The target is a universal stress protein: MYQKIVVPIDNSDTAAAAFDHALALAQLAKSELILLHVSDISRATIASSVMPGLDLPSYDEQRDRVEGEIQAMLDRLSLQAQNQGIACSNRLIEQRGGNAADALLKAAALVHADLIVMGTHGYSGFMHLIFGSMAESLLHRTTIPVLLVRLNEDDDE

The starting nanobody, numbered sequentially along its chain: QVQLQESGGGLVQPGGSLRLSCAASGLTFGVKLMSWYRQAPGKERELVATTFMDLPLTQYADSVKGRFTISRDNAKNTVSLQMNSLKPEDTAVYYCNLLQFRGGERNDYWGQGTQVTVSS

A model of the two together, with the target as the first chain:
């Protein structure tokens, strides 16, 4: 029985679907949810996320804004689960370089997670036919069971 | 609007079988759990069986394990409960329930119920 479920979260639609599946699983199995985000806060990562035409803030300002938005999202999702009677916590993991899947798996092991529920793709807008690099790397390395969630509506003509 | 319609209830002798069906209409996108609950006179409503609509994951109340089987037909948005080896203690109104999760919100829908009576 899955008792501690780790849910990697970002702004993608597949992550939103993964969260909905995790809520349903926790309702069924009376599970605790742990929402995780691995953030690689580097100048290149921050710079690549800036919208065209905006003044580029300093590195520290961009980092604080991005992390603040992610933390607010994690807090909102945790509250949604808690309002439904589901134990839920969250954690933003800062990482400078390295493999995001490793950071996620290390965090999942530390909380003794027995399931990971995640989207097949992240925010980058990958084509439906290819796993995202995070999911692919995680599946190669994990010893924790993984439930992968994808959006079927993108397959319709 | 979401609507749930149960069918298949009735009177049966102990040891007999019945198959309940719940047809759902008006469904929207989201993750769905469909369940059967039952309520005997003077008792609280209790969970009998639950299934994901899009995953092969089910759960049963201990009192019905090995006797009842929940199944689904996603093409028809229908969930069924096969009830075997029925006992007088299984006499109740059986309700279909849908929990739908979308955007982190849960919506809860109920059918009107169907009577199952197990009596000699």
């Amino acid at each position: 029985m899955y008792q501690k479920i780790v849910v990697p979260i970002d702004n993608s639609d597949t992550a939103a679907a993964a969260f909905d599946h995790a809520l349903a699983l926790a309702q069924l199995a009376k599970s605790e949810l742990i929402l995780l985000h691995v953030s690689d806060i580097s100048r290149a990562t921050i710079a690549s996320s800036v919208m065209p035409g905006l003044d580029l803030p300093s590195y520290d300002e961009q980092r604080d804004r991005v992390e603040g938005e992610i933390q607010a999202m994690l807090d909102r999702l945790s509250l949604q689960a808690q309002n439904q009677g589901i134990a839920c916590s969250n954690r933003l993991i800062e990482q400078r370089g390295g493999n995001a899947a490793d950071a996620l798996l290390k965090a999942a092991a530390l909380v003794h997670a027995d399931l990971i529920v995640m989207g097949t793709h992240g925010y980058s807008g990958f084509m439906h036919l290819i796993f995202g690099s995070m999911a692919e790397s995680l599946l190669h390395r994990t010893t924790i069971p993984v439930l992968l969630v994808r959006l079927n509506e993108d397959d319709d003509e | 609007q979401v609507q749930l319609q149960e069918s298949g209830g009735g009177l049966v002798q102990p040891g007999g079988s019945l198959r309940l069906s719940c047809a759902a209409s008006g469904l929207t996108f989201g993750v769905k759990l469909m369940s059967w609950y039952r309520q005997a006179p003077g008792k609280e409503r209790e969970l009998v069986a639950t299934t994901f609509m899009d995953l092969p994951l089910t759960q049963y109340a201990d009192s019905v394990k090995g006797r009842f089987t929940i199944s689904r037909d996603n093409a028809k948005n229908t969930v069924s409960l096969q009830m075997n080896s029925l006992k007088p203690e299984d006499t109740a109104v059986y309700y279909c329930n849908l929990l739908q999760f979308r955007g982190g919100e849960r919506n809860d829908y109920w059918g009107q119920g169907t009577q199952v009576t197990v009596s000699s």

None of these binders has been made or tested, and all structures and binding effects are computed.

The nanobody's V31 in CDR1 rests against target D20 and H21, and its F101 in CDR3 against target L23, A24 and Q27. What do V31P and F101V do together?

Prediction: The modelled interaction gets much weaker, with no reliable pose. Valine may cover too little of the helix under F101, but neither mutation is isolated.

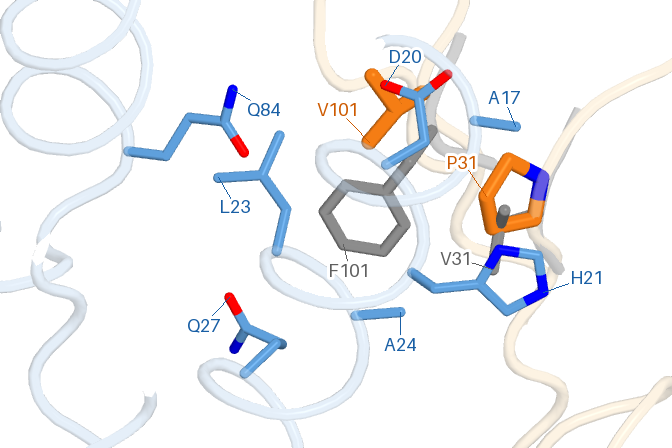
V31P and F101V near target D20, H21 and A24, with old side chains gray, new ones orange and target residues blue. The close-ups each come from a single predicted structure, whose polar contacts are dashed; the text goes by what most predictions agree on, which may be fewer bonds.

What if the same two residues become V31R and F101I?

Prediction: Predicted affinity again falls sharply, and the placement is uncertain. Isoleucine also lacks the broad ring, and arginine may crowd position 31.

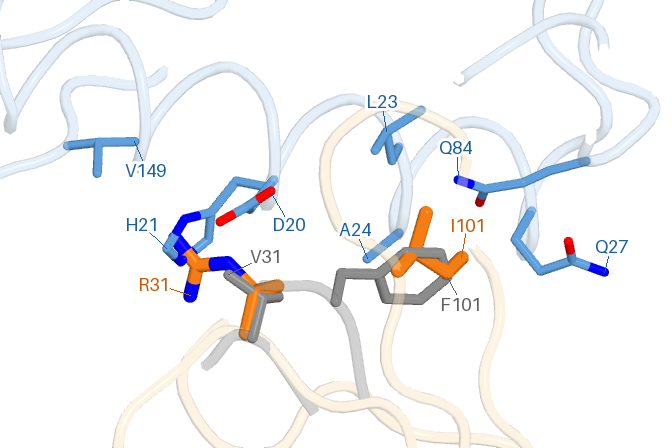
V31R and F101I beside target D20, H21, L23 and Q27.

In CDR2, L55 lies against L147 on a target strand. How does L55E fare?

Prediction: This mutation alone is predicted to weaken binding greatly, leaving no dependable pose. A charge is probably costly against a hydrophobic leucine.

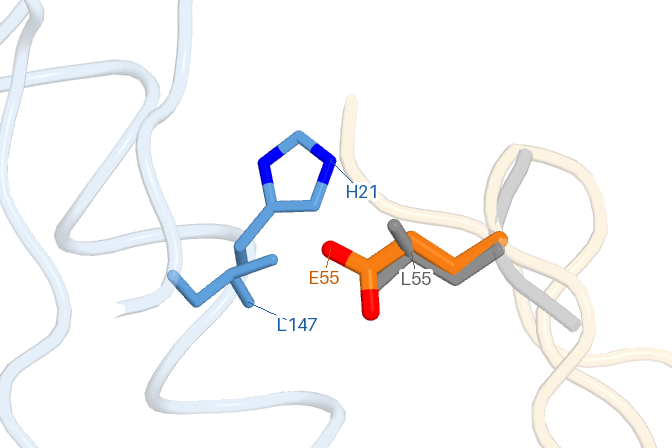
L55E near target H21 and L147.

Binder T50 and Q59 both contact target L28, while R106 hydrogen-bonds to target Q27 and leans on Q84. What follows from T50F, Q59V and R106H?

Prediction: The variant ranks far worse and finds no convincing pose. Phenylalanine may overfill the space beside L28, though any of the three could be responsible.

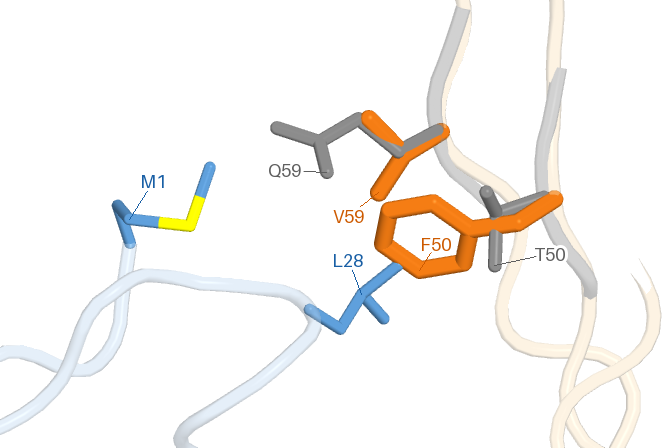
T50F and Q59V near target M1 and L28.

The backbone of binder G103 hydrogen-bonds to target D20 and Q80. What does G103E do?

Prediction: Predicted affinity decreases steeply, and the docking becomes uncertain. Glutamate may be repelled by D20 or disturb a loop shape that needs glycine.

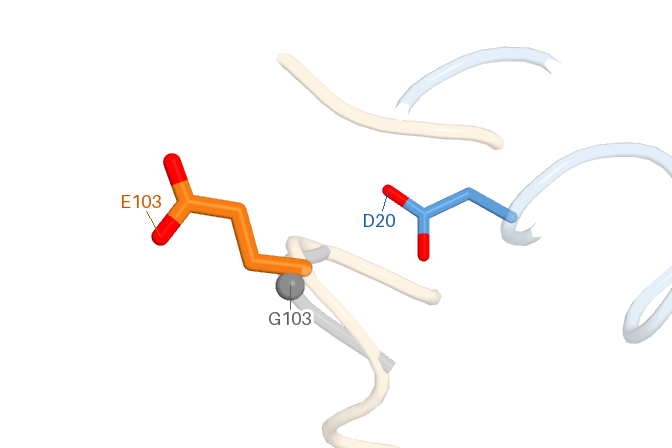
G103E beside target D20.

Binder F52 covers target A24, L25 and L28, and R106 reaches Q27 and Q84. What about F52L with R106M?

Prediction: The pair is predicted to strengthen binding greatly, and the variant becomes the running best. L52 keeps A24 and L28, while M106 keeps only Q84. Binder L33 shifts from A24 to L28, and D54 loses its hydrogen bond to target H21. The new side chains may fit the helices more comfortably, but the contacts do not explain so large a gain.

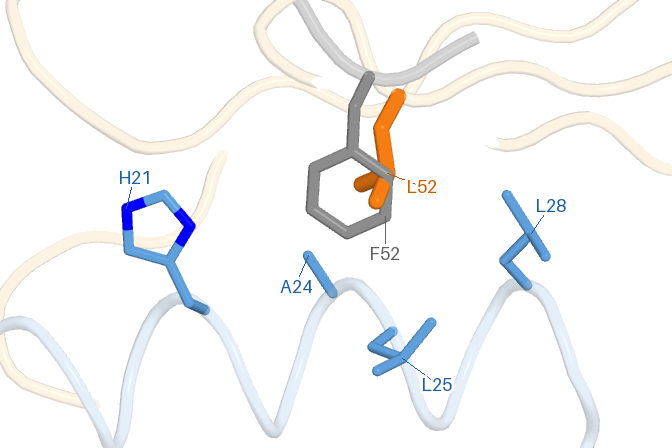
F52L among target H21, A24, L25 and L28.

Binder M106 now lies against target Q84. What happens with M106E?

Prediction: The modelled interaction becomes far weaker, without a trustworthy pose. Methionine's nonpolar packing may matter, or a negative charge may be unwelcome here.

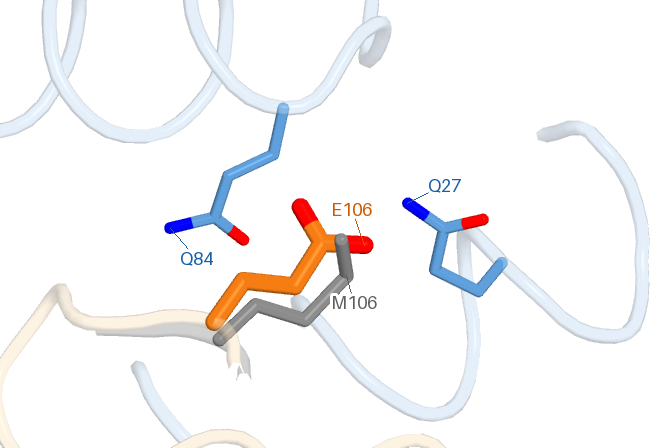
M106E near target Q27 and Q84.

In the running best, V31 contacts target D20, H21 and A24, T58 grazes L28, and R102 grazes D20. How do V31Y, T58A and R102N fare?

Prediction: Predicted affinity drops far, and no pose is reliable. Tyrosine may be too bulky, and a positive charge near D20 is lost, but these effects cannot be separated.

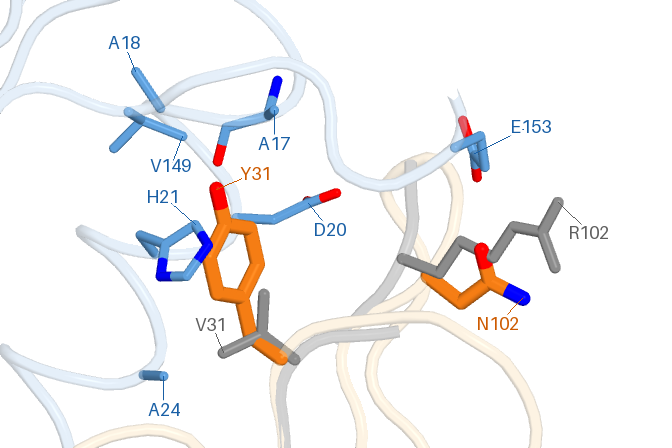
V31Y and R102N near target D20, H21 and A24.

Binder T51 brushes target L28, Q59 rests on it, and the G104 backbone hydrogen-bonds to target D20 and Q84. What do T51I, Q59F and G104H bring?

Prediction: The variant ranks much worse, with its placement unresolved. Histidine could obstruct the backbone's close approach, although the other mutations may contribute.

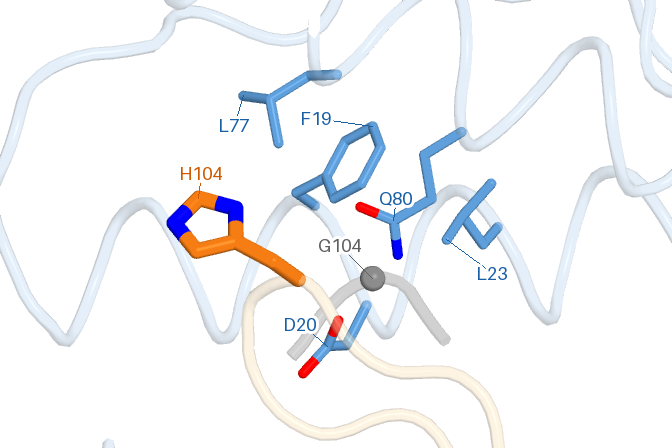
G104H near target F19, D20, L23 and Q80.

What does G104I do on its own to that hydrogen-bonding position?

Prediction: It is predicted to weaken binding severely, and no clear pose emerges. This suggests that the loop needs glycine's small size or backbone freedom.

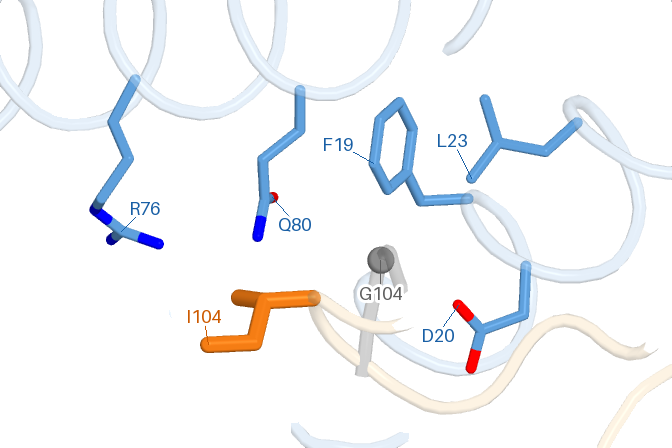
G104I near target F19, D20, L23 and Q80.

Binder D54 has no consistent target contact in the running best. What is the effect of D54S?

Prediction: Predicted affinity increases, making this the running best. S54 only grazes target H21. Elsewhere, binder F29 meets target E157, the G103 backbone regains a hydrogen bond to Q80, and L99 leaves Q27. Removing an unpaired charge near the interface may be what helps.

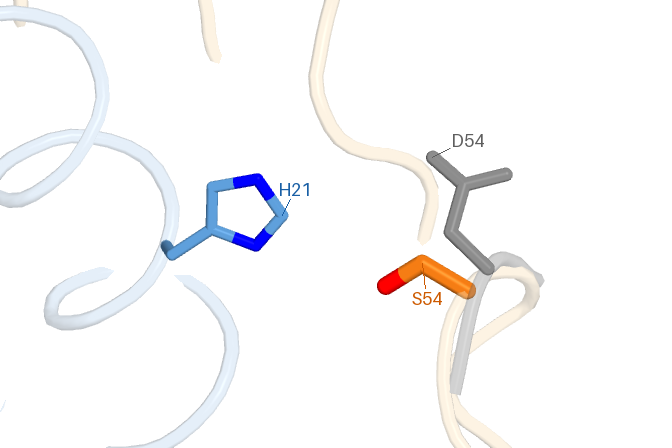
D54S beside target H21.

Binder V31 sits on target D20, H21 and A24, T51 skims L28, and G104 bonds to D20 and Q84. What about V31N, T51M and G104D?

Prediction: The modelled interaction gets far weaker, and its geometry is uncertain. Losing G104 could suffice, as G104I suggests, and aspartate also brings a like charge toward D20.

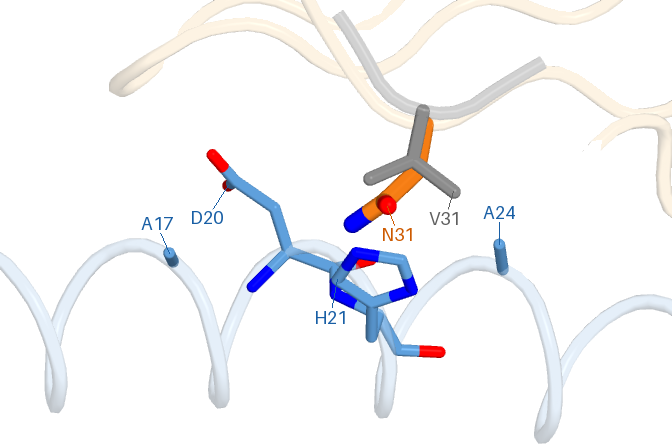
V31N near target D20, H21 and A24.

Binder L57 lightly touches target Y2, L25 and L28, while E105 brushes Q80 and Q84. How do L57E and E105R fare?

Prediction: The variant ranks far worse and yields no dependable pose. A charge beside a hydrophobic patch is a plausible cause, as is the charge reversal at 105.

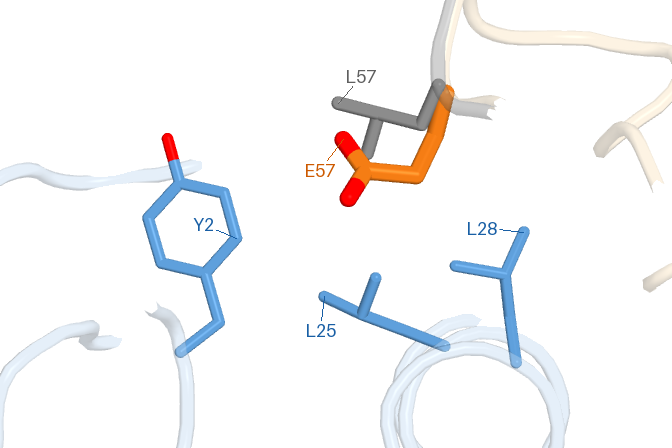
L57E near target Y2, L25 and L28.

Binder V31 still contacts D20, H21 and A24, and L57 borders that same patch. What do V31P and L57D do?

Prediction: Predicted affinity falls steeply, again without a settled pose. Both variants with an acid at 57 do poorly, which suggests a nonpolar preference, though neither isolates it.

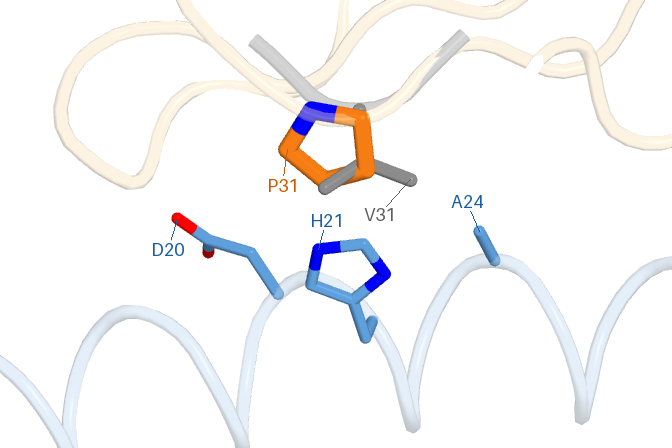
V31P beside target D20, H21 and A24.

Binder S54 grazes target H21, and R102 grazes D20. What follows from S54D with R102S?

Prediction: The pair is predicted to weaken binding greatly. Both light contacts persist, and E105 gains a hydrogen bond to target Q80, but the F29–E157 contact and G103–Q80 bond disappear. Undoing D54S probably explains part of the loss, and removing a positive charge near D20 may add to it.

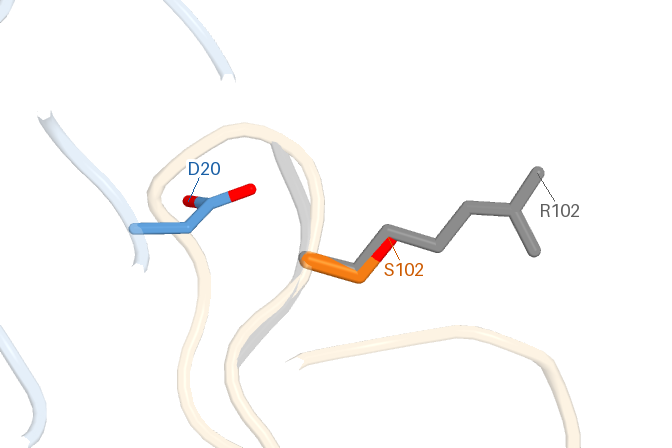
R102S beside target D20.

Binder F29 rests on target E157, V31 contacts D20, H21 and A24, and D108 has no lasting contact. What do F29S, V31P and D108E do?

Prediction: The modelled interaction gets stronger, and the variant becomes the running best. P31 keeps valine's partners, while S29 and E108 make no consistent contact. Binder L99 and M106 now reach target Q27, and E105 hydrogen-bonds to Q80. CDR3 may be seated better, but no single mutation can be credited. Proline is tolerated here, which casts suspicion on F101V and L57D in the earlier V31P variants.

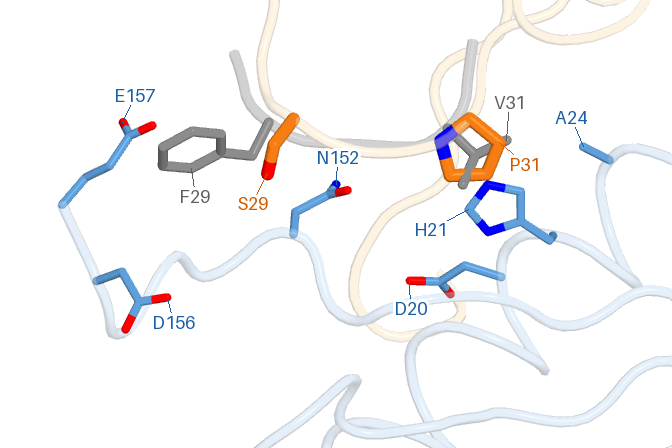
V31P and F29S near target D20, H21, A24 and E157.

The best design overall carries F29S, V31P, F52L, D54S, R106M and D108E. It has a confidently modelled interface and ranks far better than the start.

Its sequence is: QVQLQESGGGLVQPGGSLRLSCAASGLTSGPKLMSWYRQAPGKERELVATTLMSLPLTQYADSVKGRFTISRDNAKNTVSLQMNSLKPEDTAVYYCNLLQFRGGEMNEYWGQGTQVTVSS

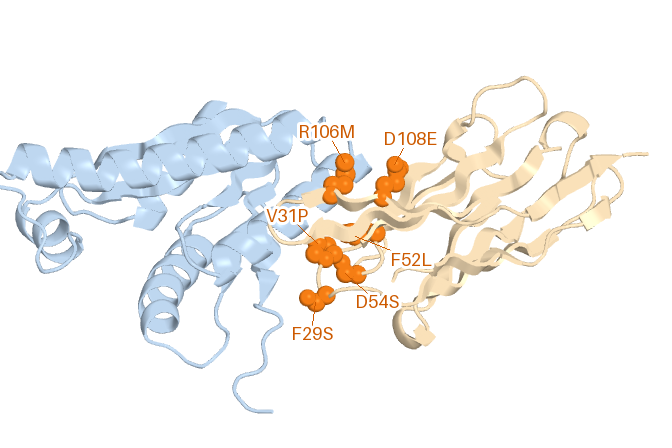
The final complex, with the target pale blue, the binder pale orange and side chains that differ from the start as orange spheres.

The predictions favor a binder that covers the target helix from D20 to L28 with mostly nonpolar side chains: a compact proline or valine at 31, phenylalanine at 101, and leucines at 33 and 99. T50 and Q59 flank target L28, and L55 supplies a hydrophobic partner for target L147. Glycines at 103 and 104 let the backbone hydrogen-bond to target D20, Q80 and Q84, supported by E105 at Q80 and M106 at Q27 and Q84. Serine is favored over aspartate at 54, and leucine at 52 is favored together with methionine at 106.

The clearest things to avoid are glutamate at 55, 103 or 106 and a bulky residue at 104. Acids at 57, bulk at 31, smaller residues at 101 and loss of R102 also look unfavorable, though that evidence comes only from combined mutations.